Engineer: The target is mitomycin resistance protein: MNPDKVDRSRVSTHTDLPNIGKAGAKDLELLGIHTPEQLKSQCPFEMYARLCQQTATRHDPCVIDVFISITRFINGEAPRPWWAYTAERKQVLQDKQ

The starting binder is a nanobody: QVQLVESGGGLVQAGGSLRLSCAASGFTISDYDMAWFRRAPGKEREFVAYIDDEEGNTEYTDSVKGRFTISRDHAKNTVSLQMNSLRPEDTAVYYCAKIGESDYFFFDYWGQGTRVTVSA

Here is the predicted structure of the unmutated complex.
């Protein structure tokens, strides 16, 4: 859903989350995440690593930014477009080297 | 048939200006949020600028704030990116994007891109 249209009180399915459409909802199901509530305990970098492993595919790094956006949102942050997190994601990846 | 066609790229010296244009067909640009992204050689694409469908609110990545301006022309069904005070670091292929709700990244369509080269 476009982050500008997300209503926290109406979130029930994956596509009610910011930055998540049909493809994103399928990926969350592949990760064993069946409800938005289950995101509260998830690490976005570990979610990305698991997704790449399960699909045998190196996904676009922007997928990490999407996972940051939904985990931050479910833990209380305002909904933001995924590209608001790109700089932070790059910094975290650089620090792990 | 939804199509986005970028134009206005080229070679320019540092400190110069370019105006990119994105012609939309198959939809009305005022009904959707629109964005510009760029991809430098050997790098991933990055966000540049965004414009809201309703209020025309804009957002920019920090490195282009005060230098770049996104706008749209409803009569021509186009989105533009005015790029001033260009730097060699702005060298990239620039892509126009239509924002929707049906895809993984909520982008429905991308253009083919237009190349911008900024020489020292």
């Amino acid at each position: 859903m476009n982050p500008d249209k997300v209503d926290r009180s109406r979130v029930s399915t994956h596509t009610d989350l910011p930055n998540i459409g049909k493809a994103g909802a399928k990926d969350l199901e592949l990760l064993g995440i069946h409800t938005p509530e289950q995101l509260k305990s998830q690490c976005p970098f570990e979610m990305y690593a698991r997704l790449c492993q399960q699909t045998a595919t190196r996904h676009d790094p922007c997928v990490i930014d999407v996972f940051i956006s939904i985990t931050r949102f479910i833990n209380g942050e305002a909904p933001r477009p995924w590209w608001a997190y790109t700089a932070e994601r790059k910094q975290v990846l650089q620090d792990k080297q | 048939q939804v199509q986005l066609v970028e134009s206005g790229g080229g070679l320019v010296q540092a400190g110069g200006s370019l105006r990119l244009s994105c012609a939309a067909s198959g939809f009305t640009i005022s009904d959707y949020d629109m964005a510009w992204f760029r991809r430098a050689p050997g790098k991933e694409r990055e966000f540049v600028a965004y414009i809201d469908d309703e209020e025309g609110n804009t957002e920019y990545t920090d490195s282009v704030k005060g230098r770049f301006t996104i706008s749209r022309d409803h009569a021509k069904n186009t989105v533009s990116l005015q790029m001033n005070s260009l730097r060699p670091e702005d060298t990239a292929v620039y892509y126009c994007a239509k924002i929707g709700e049906s895809d993984y990244f909520f982008f429905d369509y991308w253009g083919q891109g237009t190349r911008v080269t900024v020489s020292a």

Where do they meet?

Analyst: The site spans the target's N-terminus, its Asn19 to Asp27 stretch, and a hydrophobic patch including Val63, Val66, Trp82 and Trp83. The binder's CDR3 loop reaches all three. Its framework Phe37 and Phe47 lie against target Trp83, while its Glu44 and Arg45 form salt bridges with target Arg89 and Asp60, respectively. Numbering is sequential along each chain. All structures and substitution effects here are computed predictions, not measurements.

Engineer: After p.Glu101Asp in CDR3, does the binder bind more or less avidly?

Analyst: Apparently neither; predicted binding is about the same. Glu101 rests against target Met1 and Asn2, whereas the shorter aspartate only grazes Asn2. That packing seems to matter little here. The starting sequence remains the working design.

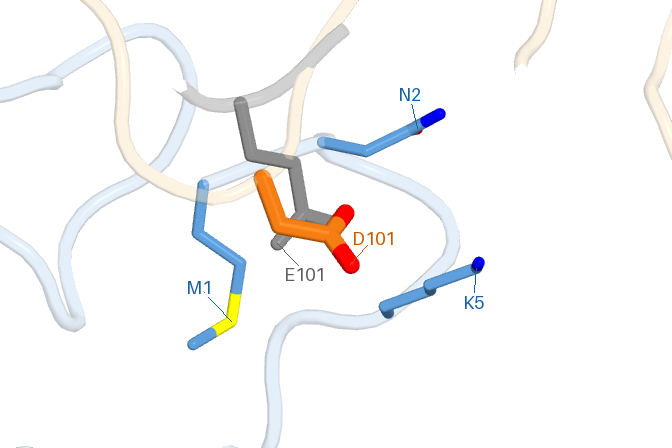
The p.Glu101Asp substitution, with the old side chain gray, the new one orange, and target Met1, Asn2 and Lys5 blue. The close-ups each come from a single predicted structure, whose polar contacts are dashed; the description keeps to bonds found in a majority of the models.

Engineer: Is binding enhanced by p.Tyr104Trp, also in CDR3?

Analyst: No, it is predicted to be diminished. Tyr104 sits against target Ala23, Gly24, Asp27 and Val63. The larger ring may not fit there, but the variant cannot be placed reliably enough to tell.

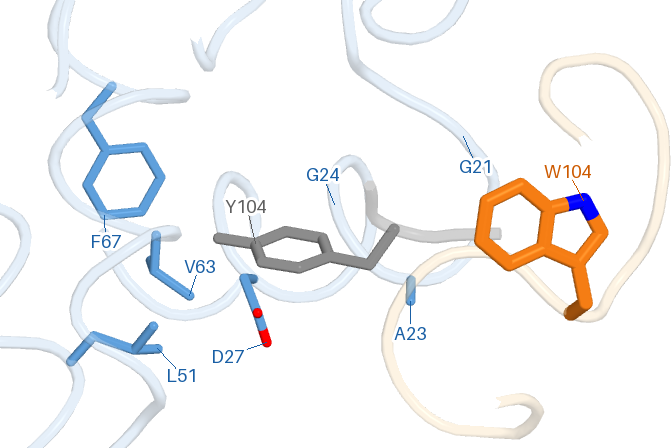
The p.Tyr104Trp variant laid onto the earlier pose, near target Ala23, Gly24, Asp27 and Val63.

Engineer: Would p.Ser102Asp, p.Tyr104Trp, p.Phe105Tyr and p.Phe106Lys together in CDR3 tighten or loosen the grip?

Analyst: Tighten it, in the prediction, and this becomes the working design. Trp104 now lies on target Trp82 and Trp83, previously covered by the binder's Phe106. Lys106 instead meets target Ala23 and forms a salt bridge with Asp27. Tyr105 stays on the target's two valines, and Asp102 has no stable partner. Positions 104 and 106 roughly trade places, which may explain why tryptophan is now tolerated, though no single substitution can take the credit.

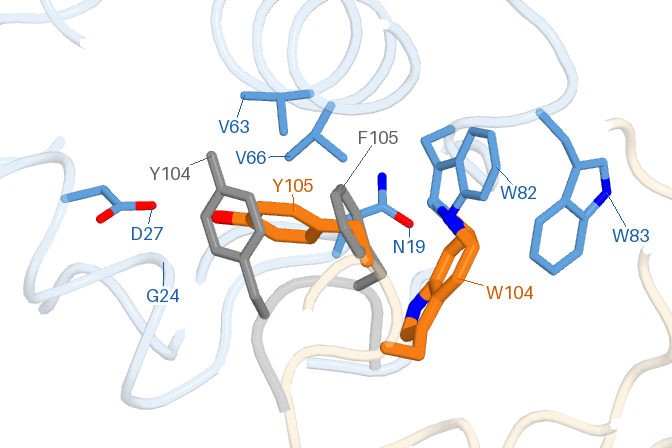
The p.Phe105Tyr and p.Tyr104Trp substitutions near target Val63, Val66, Trp82 and Trp83.

Engineer: Does p.Asp33Tyr in CDR1, with p.Asp103Asn, p.Trp104Tyr and p.Tyr105Asp, reduce the binder's hold?

Analyst: Yes, the modelled hold is reduced, and the pose shifts. Asp103 hydrogen-bonds to the target backbone from Gly21 to Gly24, whereas asparagine moves to target Asn19 and Trp82. Tyr104 leaves the target's tryptophans, and Asp105 gives up the valines to sit near the like charge of target Asp27. These changes probably outweigh Tyr33's hydrogen bonds to target Asn2 and Asp4.

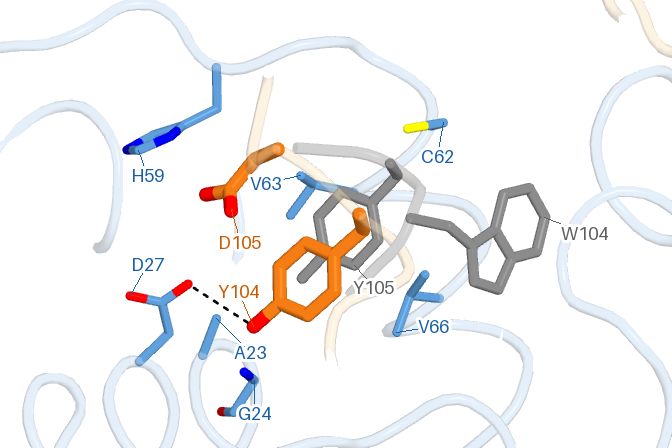
The p.Trp104Tyr and p.Tyr105Asp substitutions near target Asp27, His59 and Val63, with the old binder laid onto the new pose.

Engineer: Should p.Ile99Leu in CDR3 be considered a downgrade from the working design?

Analyst: No, a large predicted upgrade, and it is carried forward. Both isomers touch target Trp83, so that contact alone does not explain it. Moving the branch point away from the backbone may let the loop settle differently. The binder's Asp102 gains a hydrogen bond to the backbone of target Lys22. In this design, Trp104 nestles among target Asn2, Pro3, Asn19, Pro81 and Trp83, with its backbone bonded to Asn19 and Trp82.

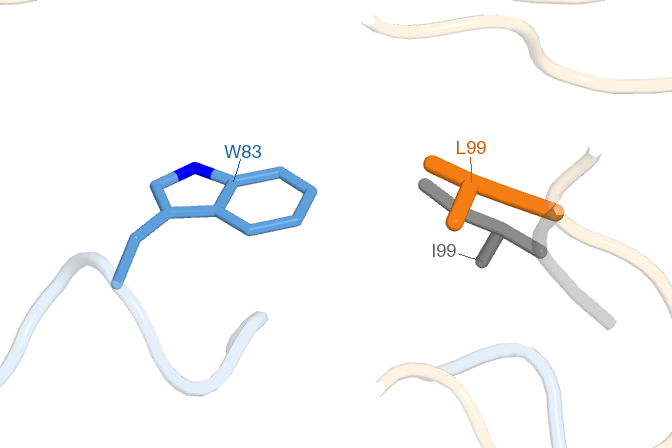
The p.Ile99Leu substitution beside target Trp83.

Engineer: Does p.Asn57Thr in CDR2, with p.Trp104Phe, p.Lys106Tyr and p.Phe107Tyr, represent an improvement?

Analyst: No, a large predicted regression, with a shifted pose. Phe104 keeps none of tryptophan's contacts, and Tyr106 replaces the salt bridge to target Asp27 with a hydrogen bond. Tyr107 gains packing around target Asp60 and Val63, apparently too little to compensate. Position 57 has no lasting contact either way.

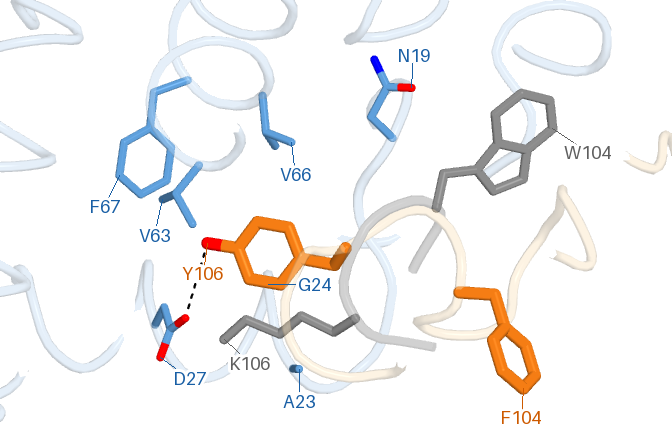
The p.Lys106Tyr and p.Trp104Phe substitutions near target Asn19, Ala23, Asp27 and Val66.

Engineer: After p.Asp53Asn and p.Glu59Leu in CDR2, plus p.Asp103Ser and p.Lys106Arg, is binding more or less avid?

Analyst: Far less avid, the prediction suggests. Glu59 hydrogen-bonds to target Trp83, which leucine's side chain cannot do, and serine is unlikely to reproduce Asp103's bonds to the target backbone. Arginine does keep the positive charge at 106. With no trustworthy pose, the cause remains uncertain.

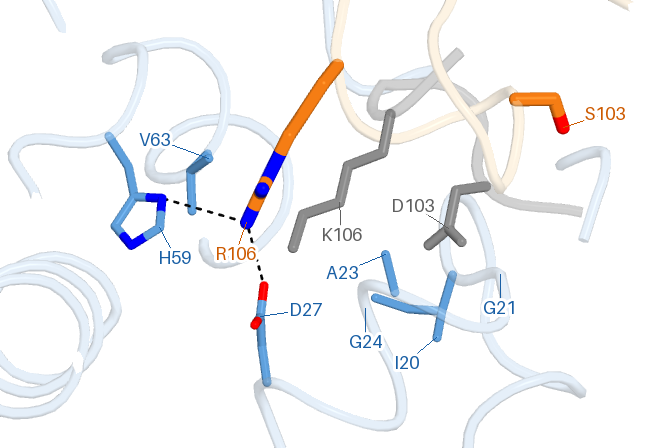
The p.Asp103Ser and p.Lys106Arg substitutions with target Gly21, Ala23, Gly24 and Asp27.

Engineer: Is binding enhanced by p.Asp102Ile alone?

Analyst: No, predicted binding is greatly diminished. Isoleucine cannot make aspartate's hydrogen bond to the backbone of target Lys22, and the binder's Trp104 also loses its backbone bonds to target Asn19 and Trp82. Asp102 may therefore help hold the neighboring loop in place.

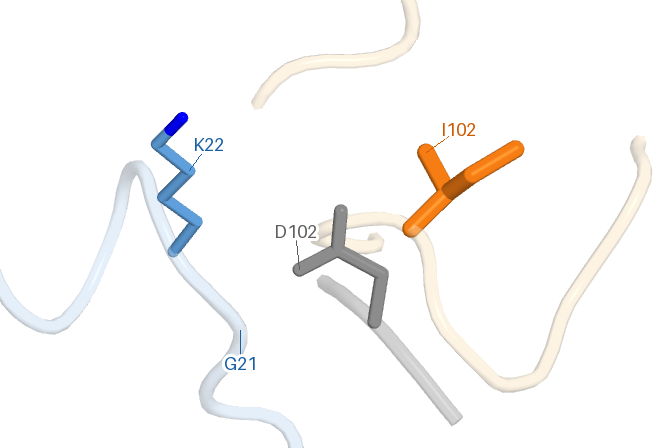
The p.Asp102Ile substitution near target Gly21 and Lys22.

Engineer: Would p.Asp33Pro, p.Leu99Ile, p.Glu101Asp and p.Lys106Tyr tighten or loosen the grip?

Analyst: Loosen it sharply, as modelled. In the working design, Glu101 forms a salt bridge with target Lys5, as Lys106 does with target Asp27, and both disappear. Pro33 loses the hydrogen bond to target Asn2. Ile99 still touches target Trp83 but undoes the earlier favorable substitution, so there are several plausible causes.

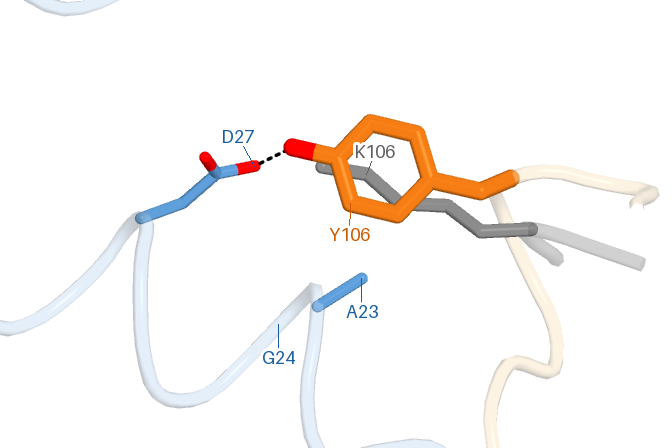
The p.Lys106Tyr substitution near target Ala23, Gly24 and Asp27.

Engineer: Does p.Trp104Met reduce how well the binder holds on?

Analyst: Yes, the predicted hold is much reduced. Methionine keeps both backbone bonds and most of the neighbors, but misses target Pro81, and the binder's Phe37 and Leu99 lose contact with target Trp83. A flexible chain seems a poor replacement for a broad, rigid ring in this space.

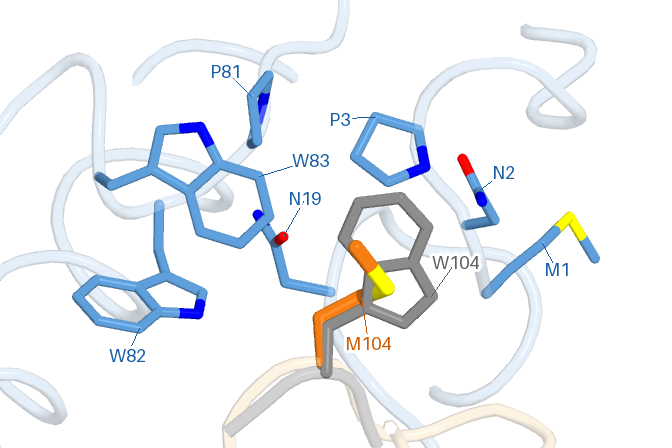
The p.Trp104Met substitution among target Asn2, Pro3, Asn19, Pro81 and Trp83.

Engineer: Should p.Glu101Ile count as a downgrade?

Analyst: Yes, a large predicted downgrade. Isoleucine merely brushes target Met1 and cannot pair with Lys5. Glu101 lacks that salt bridge in the starting design, which may be why shortening it there makes little difference, although aspartate also preserves the charge.

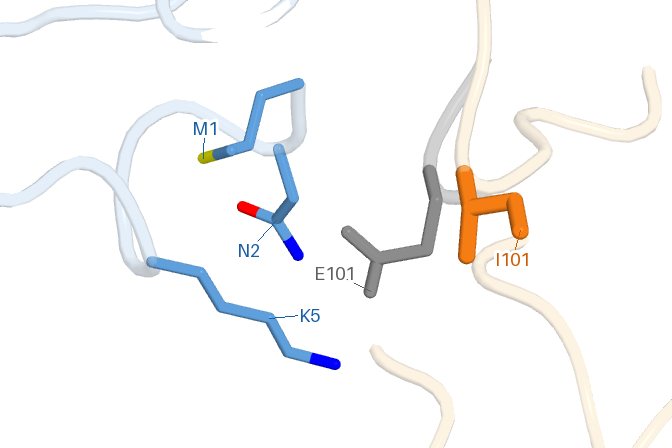
The p.Glu101Ile substitution near target Met1, Asn2 and Lys5.

Engineer: Do p.Tyr50Phe, p.Asp52Thr and p.Glu59Gly in CDR2, with p.Tyr105His, improve binding?

Analyst: No, the computed result is a large regression. Without its hydroxyl, Phe50 loses the hydrogen bond to target Asp4, and it hardly reaches Trp83. Gly59 drops the bond to target Trp83, while Thr52 only skims target Asp4. Tyr105 covers target Val63, Val66 and Trp82, but the smaller histidine keeps just Val66. A new salt bridge from binder Asp53 to target Lys5 does not appear to offset all this.

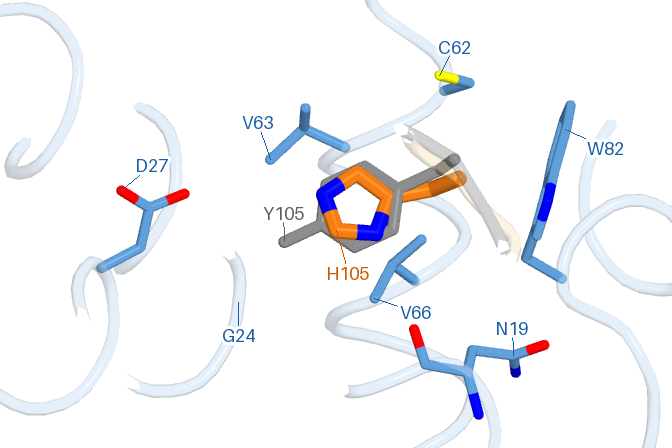
The p.Tyr105His substitution near target Val63, Val66 and Trp82.

Engineer: After p.Ile29Val in CDR1, with p.Asp53Gly, p.Leu99Ile and p.Lys106Tyr, is binding more or less avid?

Analyst: Far less avid, by prediction. Tyr106 moves to target Cys62, giving up the Asp27 salt bridge, and the binder's Asp103 loses its bond to target Gly21. Positions 29 and 53 have little contact to lose, so the substitutions at 99 and 106 are likelier causes, though this trial cannot separate them.

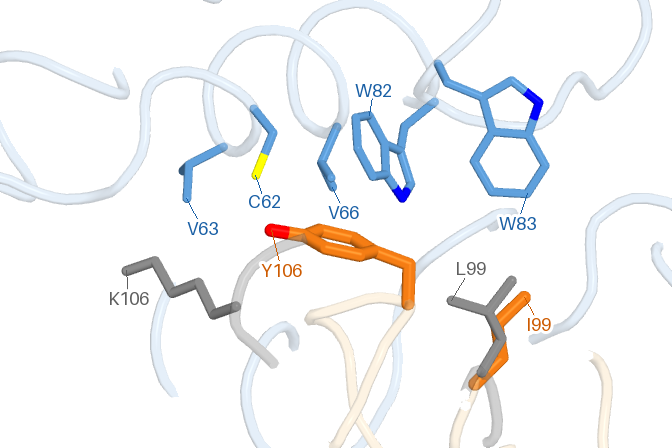
The p.Lys106Tyr and p.Leu99Ile substitutions near target Cys62, Trp82 and Trp83, with the old binder laid onto the new pose.

Engineer: Is binding enhanced by p.Asp33Glu, p.Gly100Asn, p.Trp104Tyr and p.Lys106Phe?

Analyst: No, it is expected to fall steeply. Glu33 preserves the bond to target Asn2, but Tyr104 reaches only target Met1 and Asn19, and neither Asn100 nor Phe106 finds a stable partner. The binder's Asp102 and Asp103 also lose bonds to the target backbone, suggesting a disturbance across the loop.

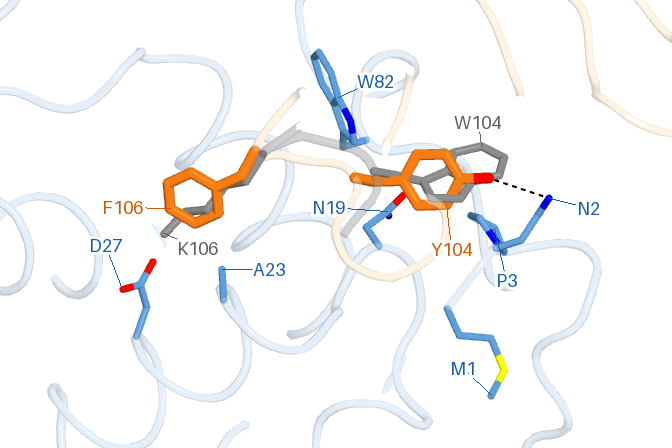
The p.Trp104Tyr and p.Lys106Phe substitutions near target Met1, Asn19, Ala23 and Asp27.

Engineer: Would p.Gly100Asp alone, in CDR3, tighten or loosen the grip?

Analyst: Loosen it greatly, in the prediction. The contacts do not explain this: glycine only grazes target Asn2, and aspartate makes no lasting contact. The loop may need glycine's backbone freedom, or may not tolerate another charge beside three acidic residues.

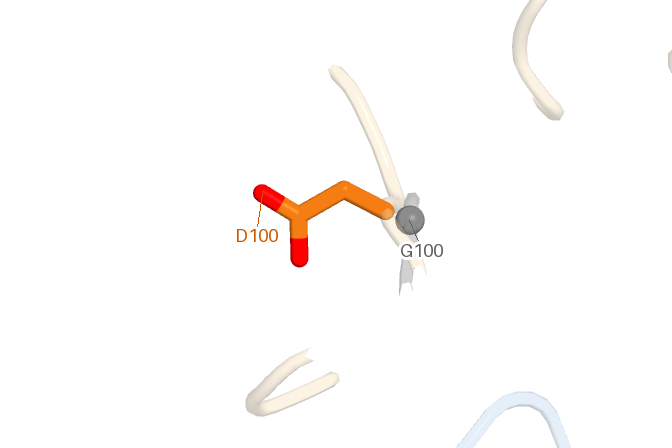
The p.Gly100Asp substitution, with no target residue near enough to be drawn.

Engineer: Do p.Asp33Asn, p.Asp53Gly, p.Gly100Asp and p.Lys106Tyr reduce the hold?

Analyst: Yes, the modelled hold is far weaker. Asn33 loses the hydrogen bond to target Asn2, and Tyr106 offers target Asp27 a hydrogen bond in place of a salt bridge. Gly53 and Asp100 have no stable partners. Since Asp100 is costly on its own, the share of the others is unclear.

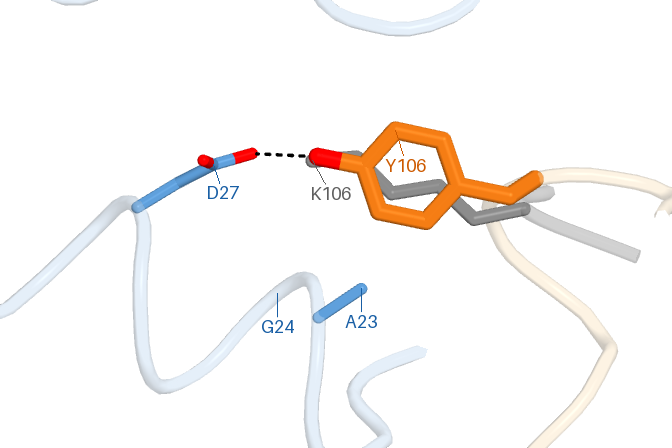
The p.Lys106Tyr substitution beside target Ala23, Gly24 and Asp27.

Engineer: Is combining p.Asp53Asn, p.Trp104Tyr, p.Lys106Phe and p.Phe107Leu a downgrade from the working design?

Analyst: Yes, a large one, as computed. Tyr104 retains target Asn2, Pro3 and Asn19 but misses Pro81 and Trp83. Phe106 cannot pair with target Asp27, and the binder's Asp103 loses bonds to target Gly21 and Lys22. Positions 53 and 107 make little contact before or after, which points tentatively to 104 and 106.

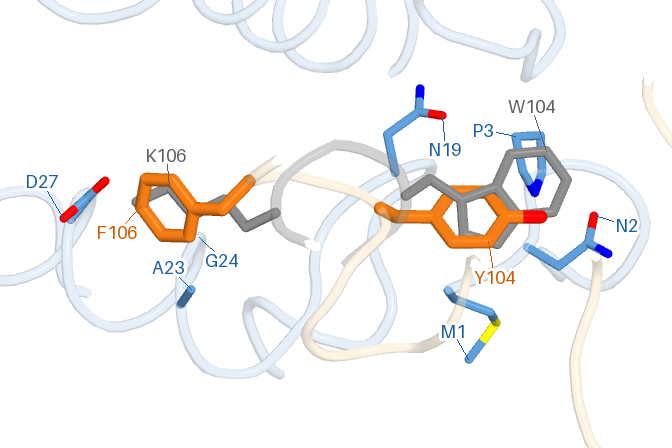
The p.Trp104Tyr and p.Lys106Phe substitutions near target Asn2, Pro3, Asn19 and Asp27.

Engineer: Do p.Asp33Ile, p.Asp102Ala, p.Trp104Pro and p.Lys106Ser represent an improvement?

Analyst: No, a large predicted regression. The variant has no reliable pose, so its contacts are unknown. It removes the side chains that bond to target Asn2, Lys22 and Asp27, while proline takes away both the large ring and a backbone hydrogen-bond donor. Any of these could contribute.

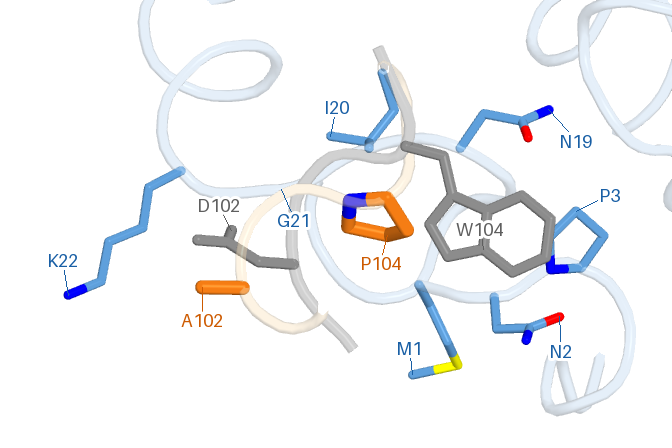
The p.Trp104Pro and p.Asp102Ala substitutions with target Asn2, Pro3, Asn19 and Lys22.

Engineer: Which design is best overall?

Analyst: The one carrying p.Ile99Leu, p.Ser102Asp, p.Tyr104Trp, p.Phe105Tyr and p.Phe106Lys. It is predicted to bind far better than the starting nanobody, with moderate confidence in the modelled interface. Its sequence is: QVQLVESGGGLVQAGGSLRLSCAASGFTISDYDMAWFRRAPGKEREFVAYIDDEEGNTEYTDSVKGRFTISRDHAKNTVSLQMNSLRPEDTAVYYCAKLGEDDWYKFDYWGQGTRVTVSA

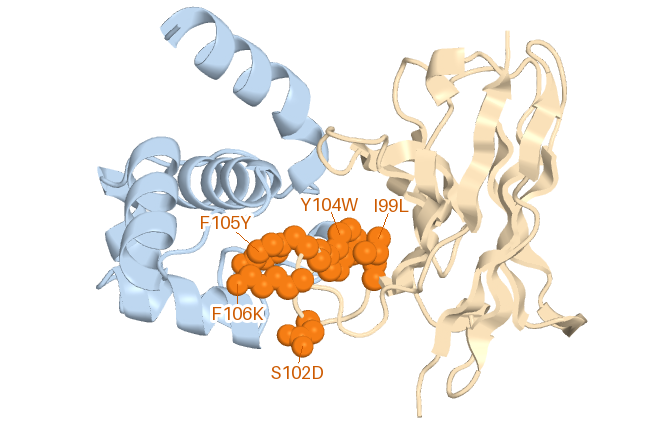
The whole final complex, with the target pale blue, the binder pale orange, and side chains that differ from the start as orange spheres.

Engineer: What does this target want from a binder?

Analyst: The predictions favor a CDR3 that combines hydrophobic packing around target Trp82 and Trp83 with well-placed charges. Single substitutions support leucine at 99, glycine at 100, glutamate at 101 for target Lys5, and aspartate at 102 for the backbone of target Lys22. They also support tryptophan at 104, but only in the remodelled loop.

The evidence elsewhere comes from combined substitutions and is less direct. It favors aspartate at 103 against the target's Gly21 to Gly24 backbone, a large aromatic at 105 over the target's valines, and lysine at 106 opposite target Asp27, along with hydrogen bonds from the binder's Asp33, Tyr50 and Glu59. The framework contacts at 37, 44, 45 and 47 largely persist but are untested.

In this loop, the predictions argue against smaller side chains at 104, isoleucine at 99, 101 or 102, and aspartate at 100, and probably against removing the charge at 103 or 106.